# Antibody Fv substitutions against topoisomerase II

The target is topoisomerase II from Gammaproteobacteria.

Target sequence: MHTVIVDISISADEFIKHYQFSGAVVSTHSRDGRSVRFPANILQRFITHTGVKGSFRIQFDHGGKFSGVERL

Starting heavy (HC) and light (LC) chains, each numbered sequentially: VH: EVQLVQSGGDLVQPGGSLRLSCAVSGFTFSDYDMTWVRQAPGRGLEWVSLINTDDITHYADSVKGRFTISRDNSKNTLYLQMNSLRVEDTAVYYCARLLRIDGINRGLDYWGQGTLVTVSS VL: DIQMTQSPSALSASVGDRVTITCQASQDILSLLNWYQQKPGKAPKLLIYDASTLHTGVPSRFSGGGSGTDFTFTISSLQPEDIATYYCHQSLPAPMTFGQGTKVELK

Co-folded model of the target and the binder:
Amino acid sequence: MHTVIVDISISADEFIKHYQFSGAVVSTHSRDGRSVRFPANILQRFITHTGVKGSFRIQFDHGGKFSGVERL
Amino acid sequence: EVQLVQSGGDLVQPGGSLRLSCAVSGFTFSDYDMTWVRQAPGRGLEWVSLINTDDITHYADSVKGRFTISRDNSKNTLYLQMNSLRVEDTAVYYCARLLRIDGINRGLDYWGQGTLVTVSS
Amino acid sequence: DIQMTQSPSALSASVGDRVTITCQASQDILSLLNWYQQKPGKAPKLLIYDASTLHTGVPSRFSGGGSGTDFTFTISSLQPEDIATYYCHQSLPAPMTFGQGTKVELK
């Protein structure tokens, strides 16, 4: 089990266009430079008119599988 | 021009199975996400399932594990396989297309005529 | 899941009256809010998508507004053919959800 912090800035239109009903994966880097991949849909509940923007703590289980997310 | 023609409704017993079909024409089926929506007698609309253009599926919690949405782009047909049917699944079932504008899904712009599924002893 | 709370559940109005129906989402759904008309024994018909955009062929007496969590649907001058049940619907994420409907009747 481990966590990473990612900074996300995706416009509302871009997020919906690519992730609304897809199984798409966001590929990015954490603040400490590690490569991070996670399902885009875990961010859906954070969308606003300005998109999905902010810092997020993402939790992974021992198998490297997504297990939680929170906005910081 | 756009048509969604449904079939497969029936009276079945609890625990039974049924497959609904929705044959489409008048648009490029493979370009659109598709849905099933149901309406119990005298009740409101309830979303059931969605399948996107890459065959990724979504289900309402009330049907997860029992219903399977699928599509056959070569036959321009959407399906809903319903297993382990319950009395509360009794409803008119509609297939519908998601309106897509600028790559974003909006409302349900075309609907099938509806097919009645009755689950009763 | 996003709950859609629609009100009123029923109303009676006269021909020519202005009719307003409200819809509240339990969280921000931006403008991905749709309105449908359904007559008995028929499939729903899309009237408005994106909160305020009239679908093709929909008469201009129908309008919609709002964004975020609070939305309105208005018939500026009720006609006899507008007697139906109206539903709001959010299409931002799955599970997609509907309001419980508003039955509009002639007084």

All structures and binding effects described here are computed predictions, not laboratory measurements.

## Trial 1

HC D33->F / LC P93->V is expected to enhance affinity and becomes the baseline. In CDR-H1, aspartate only grazes target F21, whereas phenylalanine rests against it, plausibly a better partner for a nonpolar ring. In CDR-L3, valine keeps proline's contact with target Q44. The neighbouring LC L92 and A94 gain backbone hydrogen bonds to target Q20 and Q44 respectively, and LC D28 bonds to the backbone of target H49, while HC N105 loses its bond to target Q20. Either substitution could be responsible.

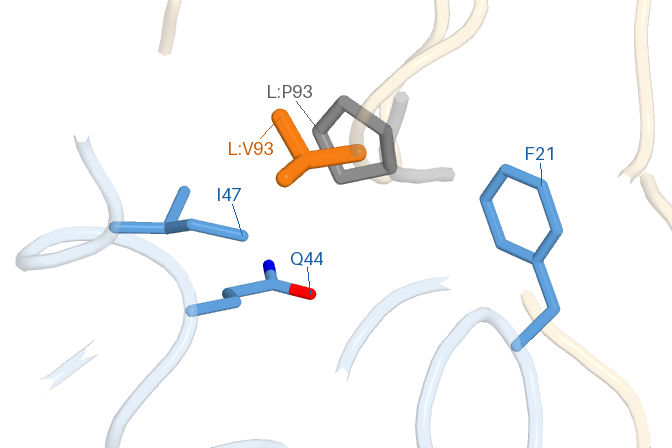
LC P93->V near target F21, Q44 and I47, with the old side chain gray, the new one orange and target residues blue. Throughout, dashed lines are the polar contacts of just the one model drawn; the description keeps to bonds found in a majority of the models.

## Trial 2

HC N52->L / LC M96->D comes out far behind in the prediction and is dropped. The variant cannot be placed reliably, so any explanation rests on the old contacts. Leucine cannot supply asparagine's hydrogen bond from CDR-H2 to the backbone of target F21, and aspartate brings a charge where the CDR-L3 methionine meets that same nonpolar residue.

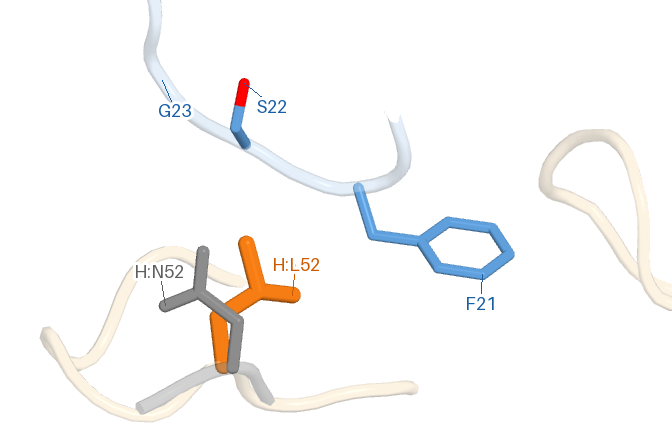
HC N52->L laid onto the baseline pose, beside target F21, S22 and G23.

## Trial 3

With HC I56->F / LC L30->I, the modelled interface improves, and both substitutions carry forward. The CDR-H2 phenylalanine lies against target G23, as isoleucine does in the baseline; glycine leaves its backbone exposed, which may suit a flat ring. In CDR-L1, isoleucine retains leucine's contacts with target T48 and H49 and also reaches target I47. Its different branching may fit this loop better, though neither substitution is tested alone.

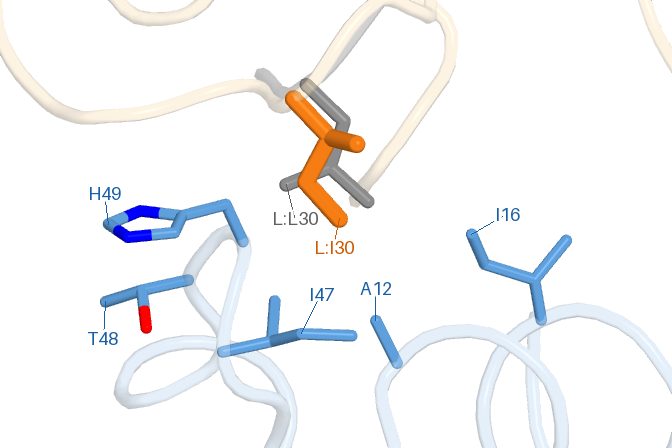
LC L30->I among target I16, I47, T48 and H49.

## Trial 4

LC I30->N / LC V93->A scores far below the baseline, which stands. No dependable bound structure emerges. Polar asparagine replaces the isoleucine lying along target I47, T48 and H49, and alanine offers target Q44 less surface than valine. Lost nonpolar packing is a plausible cause.

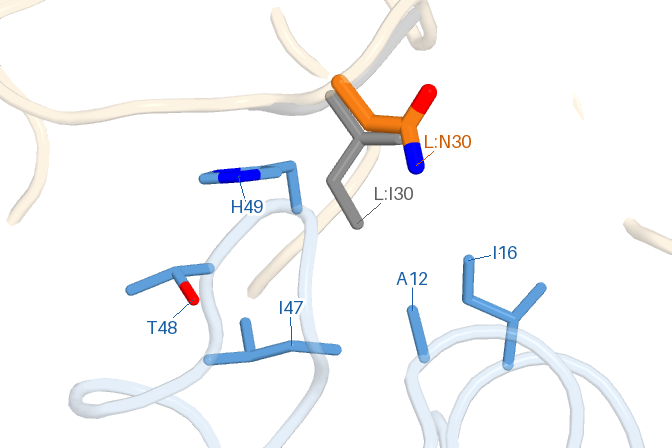
LC I30->N with target I47, T48 and H49.

## Trial 5

HC F56->S / LC V93->H is expected to reduce affinity and is not kept. Where phenylalanine covers target G23, the small serine merely brushes target F21, S22 and G23. Histidine preserves valine's contact with target Q44, but LC D28 stops packing against target H49. Removing the CDR-H2 ring may explain the decline, although histidine could contribute.

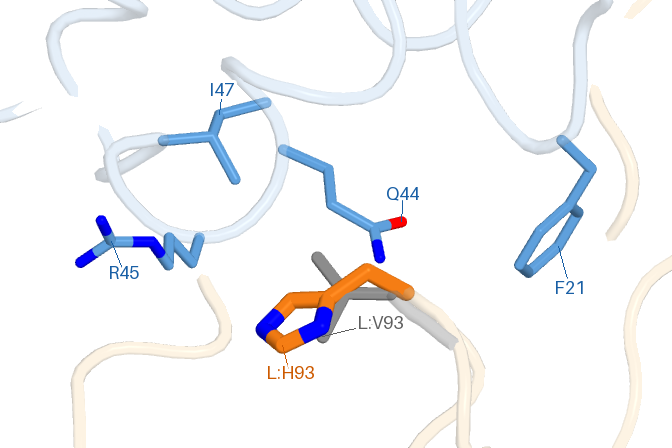
LC V93->H beside target Q44, R45 and I47.

## Trial 6

Under HC N52->Y / LC M96->F, the modelled interface deteriorates sharply, and the baseline stays. The variant's placement is too uncertain to read contacts from. Both original residues engage target F21, so larger rings may crowd it while sacrificing asparagine's hydrogen bond. As in trial 2, these positions change together, leaving open which is the sensitive one.

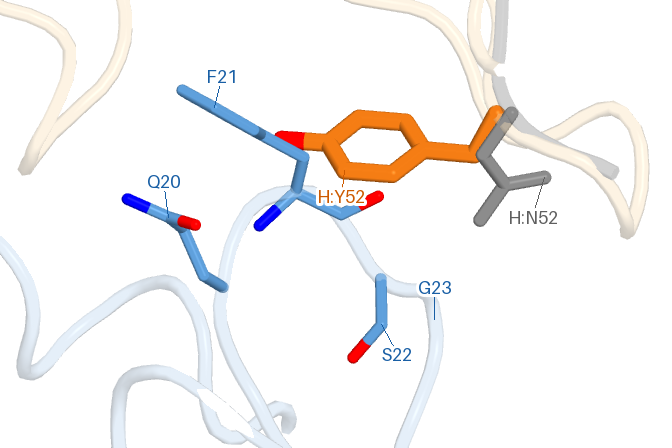
HC N52->Y superimposed on the baseline pose, with target Q20 through G23.

## Trial 7

LC L32->K / LC A94->L comes out ahead in the prediction and is adopted as the baseline. Lysine in CDR-L1 maintains leucine's contact with helical target I16, presumably through its hydrocarbon stem. In CDR-L3, leucine, like alanine, touches target F21 and bonds through its backbone to target Q44. Packing disappears between LC M96 and target F21, and between LC D28 and target H49. The larger leucine may fill the space beside target F21 better, but the contacts alone do not explain the gain.

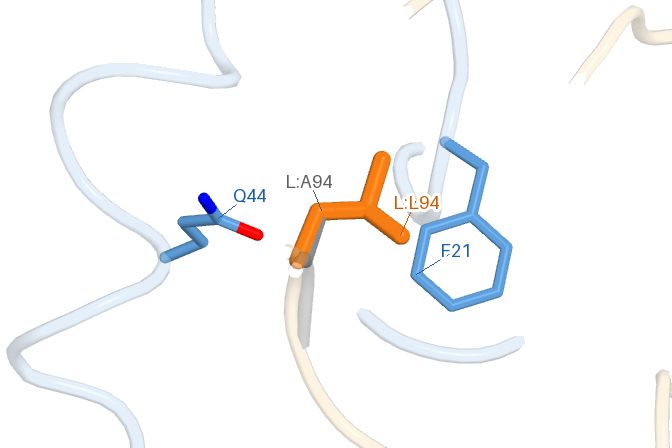
LC A94->L next to target F21 and Q44.

## Trial 8

HC L50->I / LC L92->A scores below the baseline and is discarded. Alanine keeps the CDR-L3 backbone bond to target Q20 but gives up leucine's packing on target I16 and I47. Isoleucine in CDR-H2 still meets target F21, yet HC H58 loses its packing and hydrogen bond there. New contacts from LC I30 to target I16 and LC M96 to target F21 apparently fail to compensate.

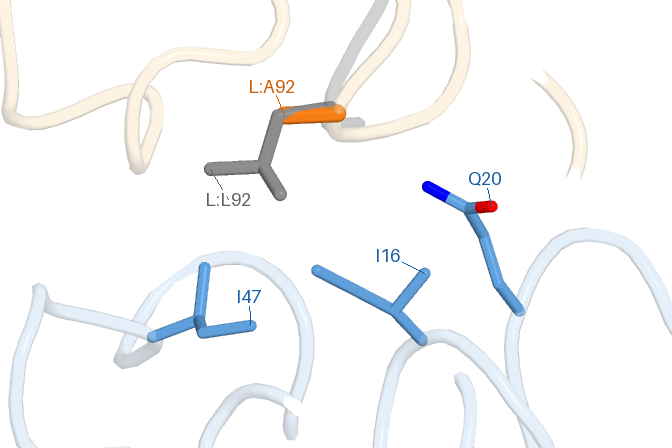
LC L92->A with target I16, Q20 and I47.

## Trial 9

HC F33->H / LC H55->Q scores about level with the baseline, which is retained. Histidine sits against target F21 as phenylalanine does, suggesting that a more polar ring can serve here. Neither residue at LC 55, in CDR-L2, touches the target consistently. LC D28 regains packing on target H49 without evident benefit.

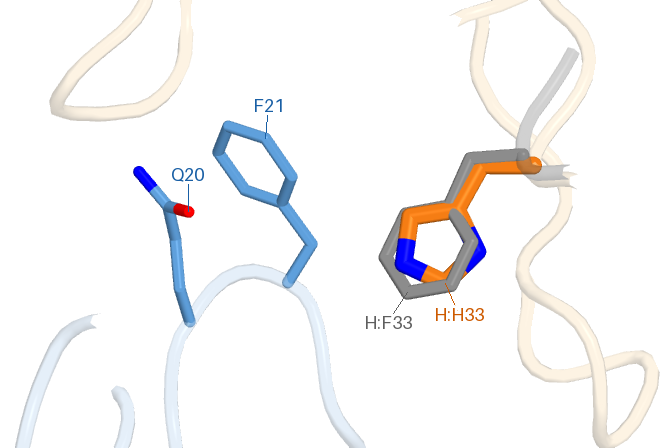
HC F33->H beside target Q20 and F21.

## Trial 10

For HC F56->L / HC L98->K, the prediction is reduced affinity, so neither is kept. Leucine at HC 56 contacts target S22 in place of G23. In CDR-H3, lysine scarcely reaches target F21, which the original leucine packs against, and LC Q27 loses its bond to the backbone of target R45. A charge probably suits the surroundings of target F21 poorly, though the missing ring may also matter.

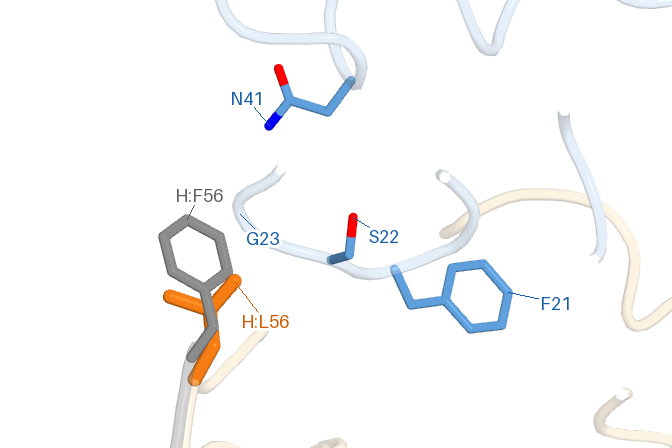
HC F56->L near target F21, S22, G23 and N41.

## Trial 11

HC F33->H / HC N105->Q leaves predicted affinity essentially unchanged, and the baseline holds. Histidine again preserves the contact with target F21. In CDR-H3, asparagine only skims target Q20 and F21, while the longer glutamine settles against the latter. That added contact brings no clear net advantage.

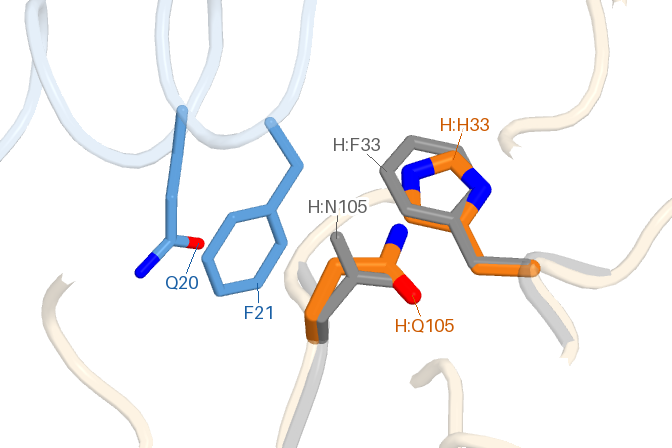
HC F33->H / HC N105->Q with target Q20 and F21.

## Trial 12

HC F33->H / HC D102->R comes out roughly even in the prediction and is not adopted. The ring contact with target F21 persists. Aspartate and arginine in CDR-H3 both make only glancing contact with target K17, which may be why reversing the charge matters little. HC N105 gains a hydrogen bond to target Q20 and packing on target F21, while LC Q27 loses its bond to target R45.

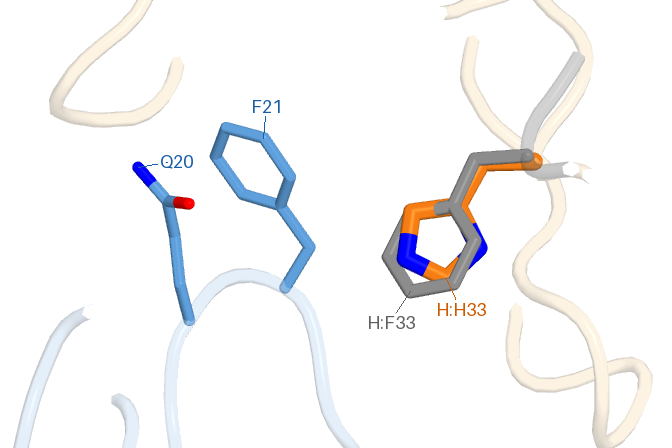
HC F33->H shown against target Q20 and F21.

## Trial 13

With HC N105->Q / LC H55->Q, the modelled interface holds about steady, and the baseline is unchanged. Glutamine at HC 105 again turns a marginal touch into packing on target F21, and LC 55 still has no steady partner. Together with trials 9 and 11, this suggests that these substitutions and HC F33->H are each close to neutral.

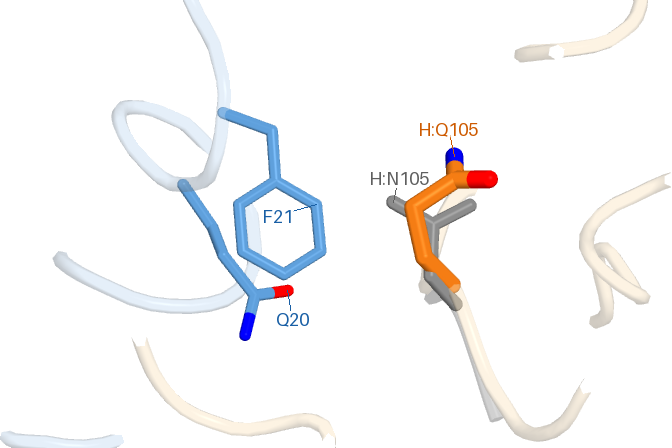
HC N105->Q near target Q20 and F21.

## Trial 14

LC K32->Y / LC S91->I is expected to reduce affinity greatly and is set aside. Tyrosine keeps lysine's contact with target I16. Isoleucine in CDR-L3 keeps serine's backbone bond to target Q20 and adds packing on target F21. HC N105 gains a bond to target Q20, but LC Q27 loses its bond to target R45 and LC I30 leaves target I47. The added bulk may displace CDR-L1, although these contacts hardly explain so large a drop.

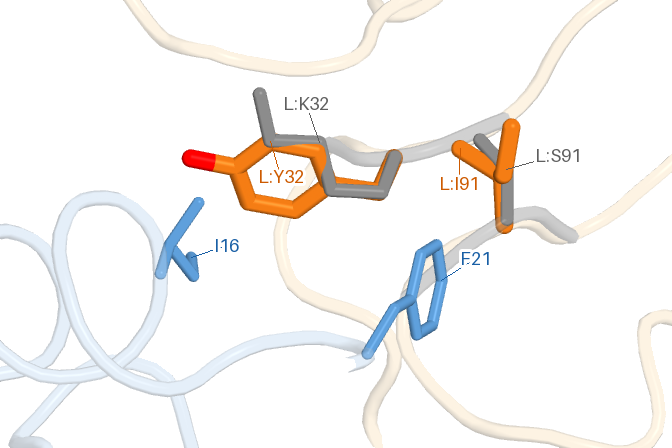
LC K32->Y / LC S91->I beside target I16 and F21.

## Trial 15

HC F56->Y / LC D28->V comes out behind in the prediction and is not carried forward. Tyrosine covers target G23 as phenylalanine does. The CDR-L1 aspartate rests on target T48 and hydrogen-bonds to the backbone and side chain of target H49, whereas valine only grazes target I47 and H49. LC M96 regains contact with target F21. The lost hydrogen bonds are the likelier cause, though tyrosine's hydroxyl cannot be excluded.

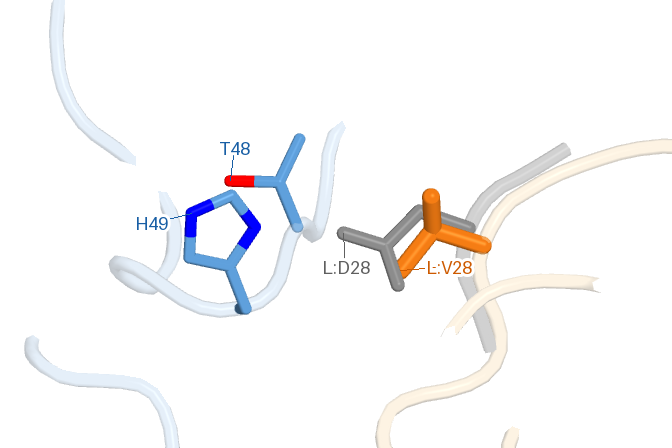
LC D28->V next to target T48 and H49.

## Final design

The best design is the baseline from trial 7, carrying HC D33->F / HC I56->F / LC L30->I / LC L32->K / LC P93->V / LC A94->L. It scores far above the start, and its interface is predicted with moderate confidence.

Final sequences: VH: EVQLVQSGGDLVQPGGSLRLSCAVSGFTFSDYFMTWVRQAPGRGLEWVSLINTDDFTHYADSVKGRFTISRDNSKNTLYLQMNSLRVEDTAVYYCARLLRIDGINRGLDYWGQGTLVTVSS VL: DIQMTQSPSALSASVGDRVTITCQASQDIISKLNWYQQKPGKAPKLLIYDASTLHTGVPSRFSGGGSGTDFTFTISSLQPEDIATYYCHQSLVLPMTFGQGTKVELK

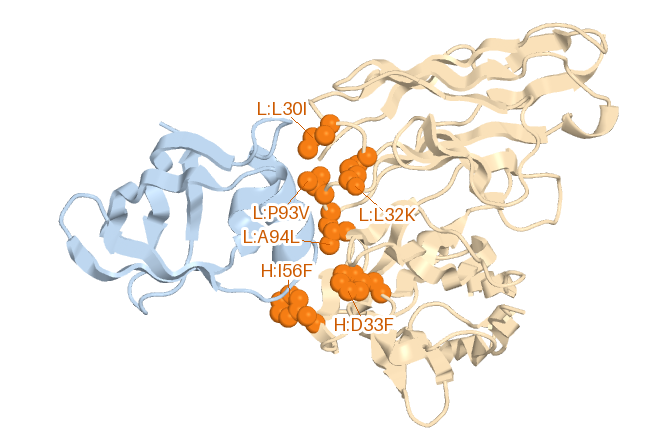
The final complex, with the target pale blue, the binder pale orange and side chains that differ from the start as orange spheres.

## What this target wants

The predictions favor surrounding target F21 with rings and nonpolar side chains: phenylalanine or histidine at HC 33, and leucines at HC 50, HC 98 and LC 94. HC N52 and H58 supply hydrogen bonds to its backbone, and phenylalanine at HC 56 covers target G23.

Along target I16 and I47 through H49, they favor aliphatic packing from LC I30, LC L92 and probably the stem of LC K32, with a hydrogen-bonding aspartate at LC 28. LC V93 rests on target Q44, the CDR-L3 backbone bonds to target Q20 and Q44, and LC Q27 bonds to the backbone of target R45.

Because substitutions come in pairs, individual preferences remain inferences. The predictions disfavor replacing HC N52 and LC M96 together, placing bulky residues at both LC 32 and 91, and pairing a polar LC 30 with a small LC 93. Less strongly, they advise against losing the ring at HC 56, charging HC 98, trimming LC 92 or making LC 28 nonpolar.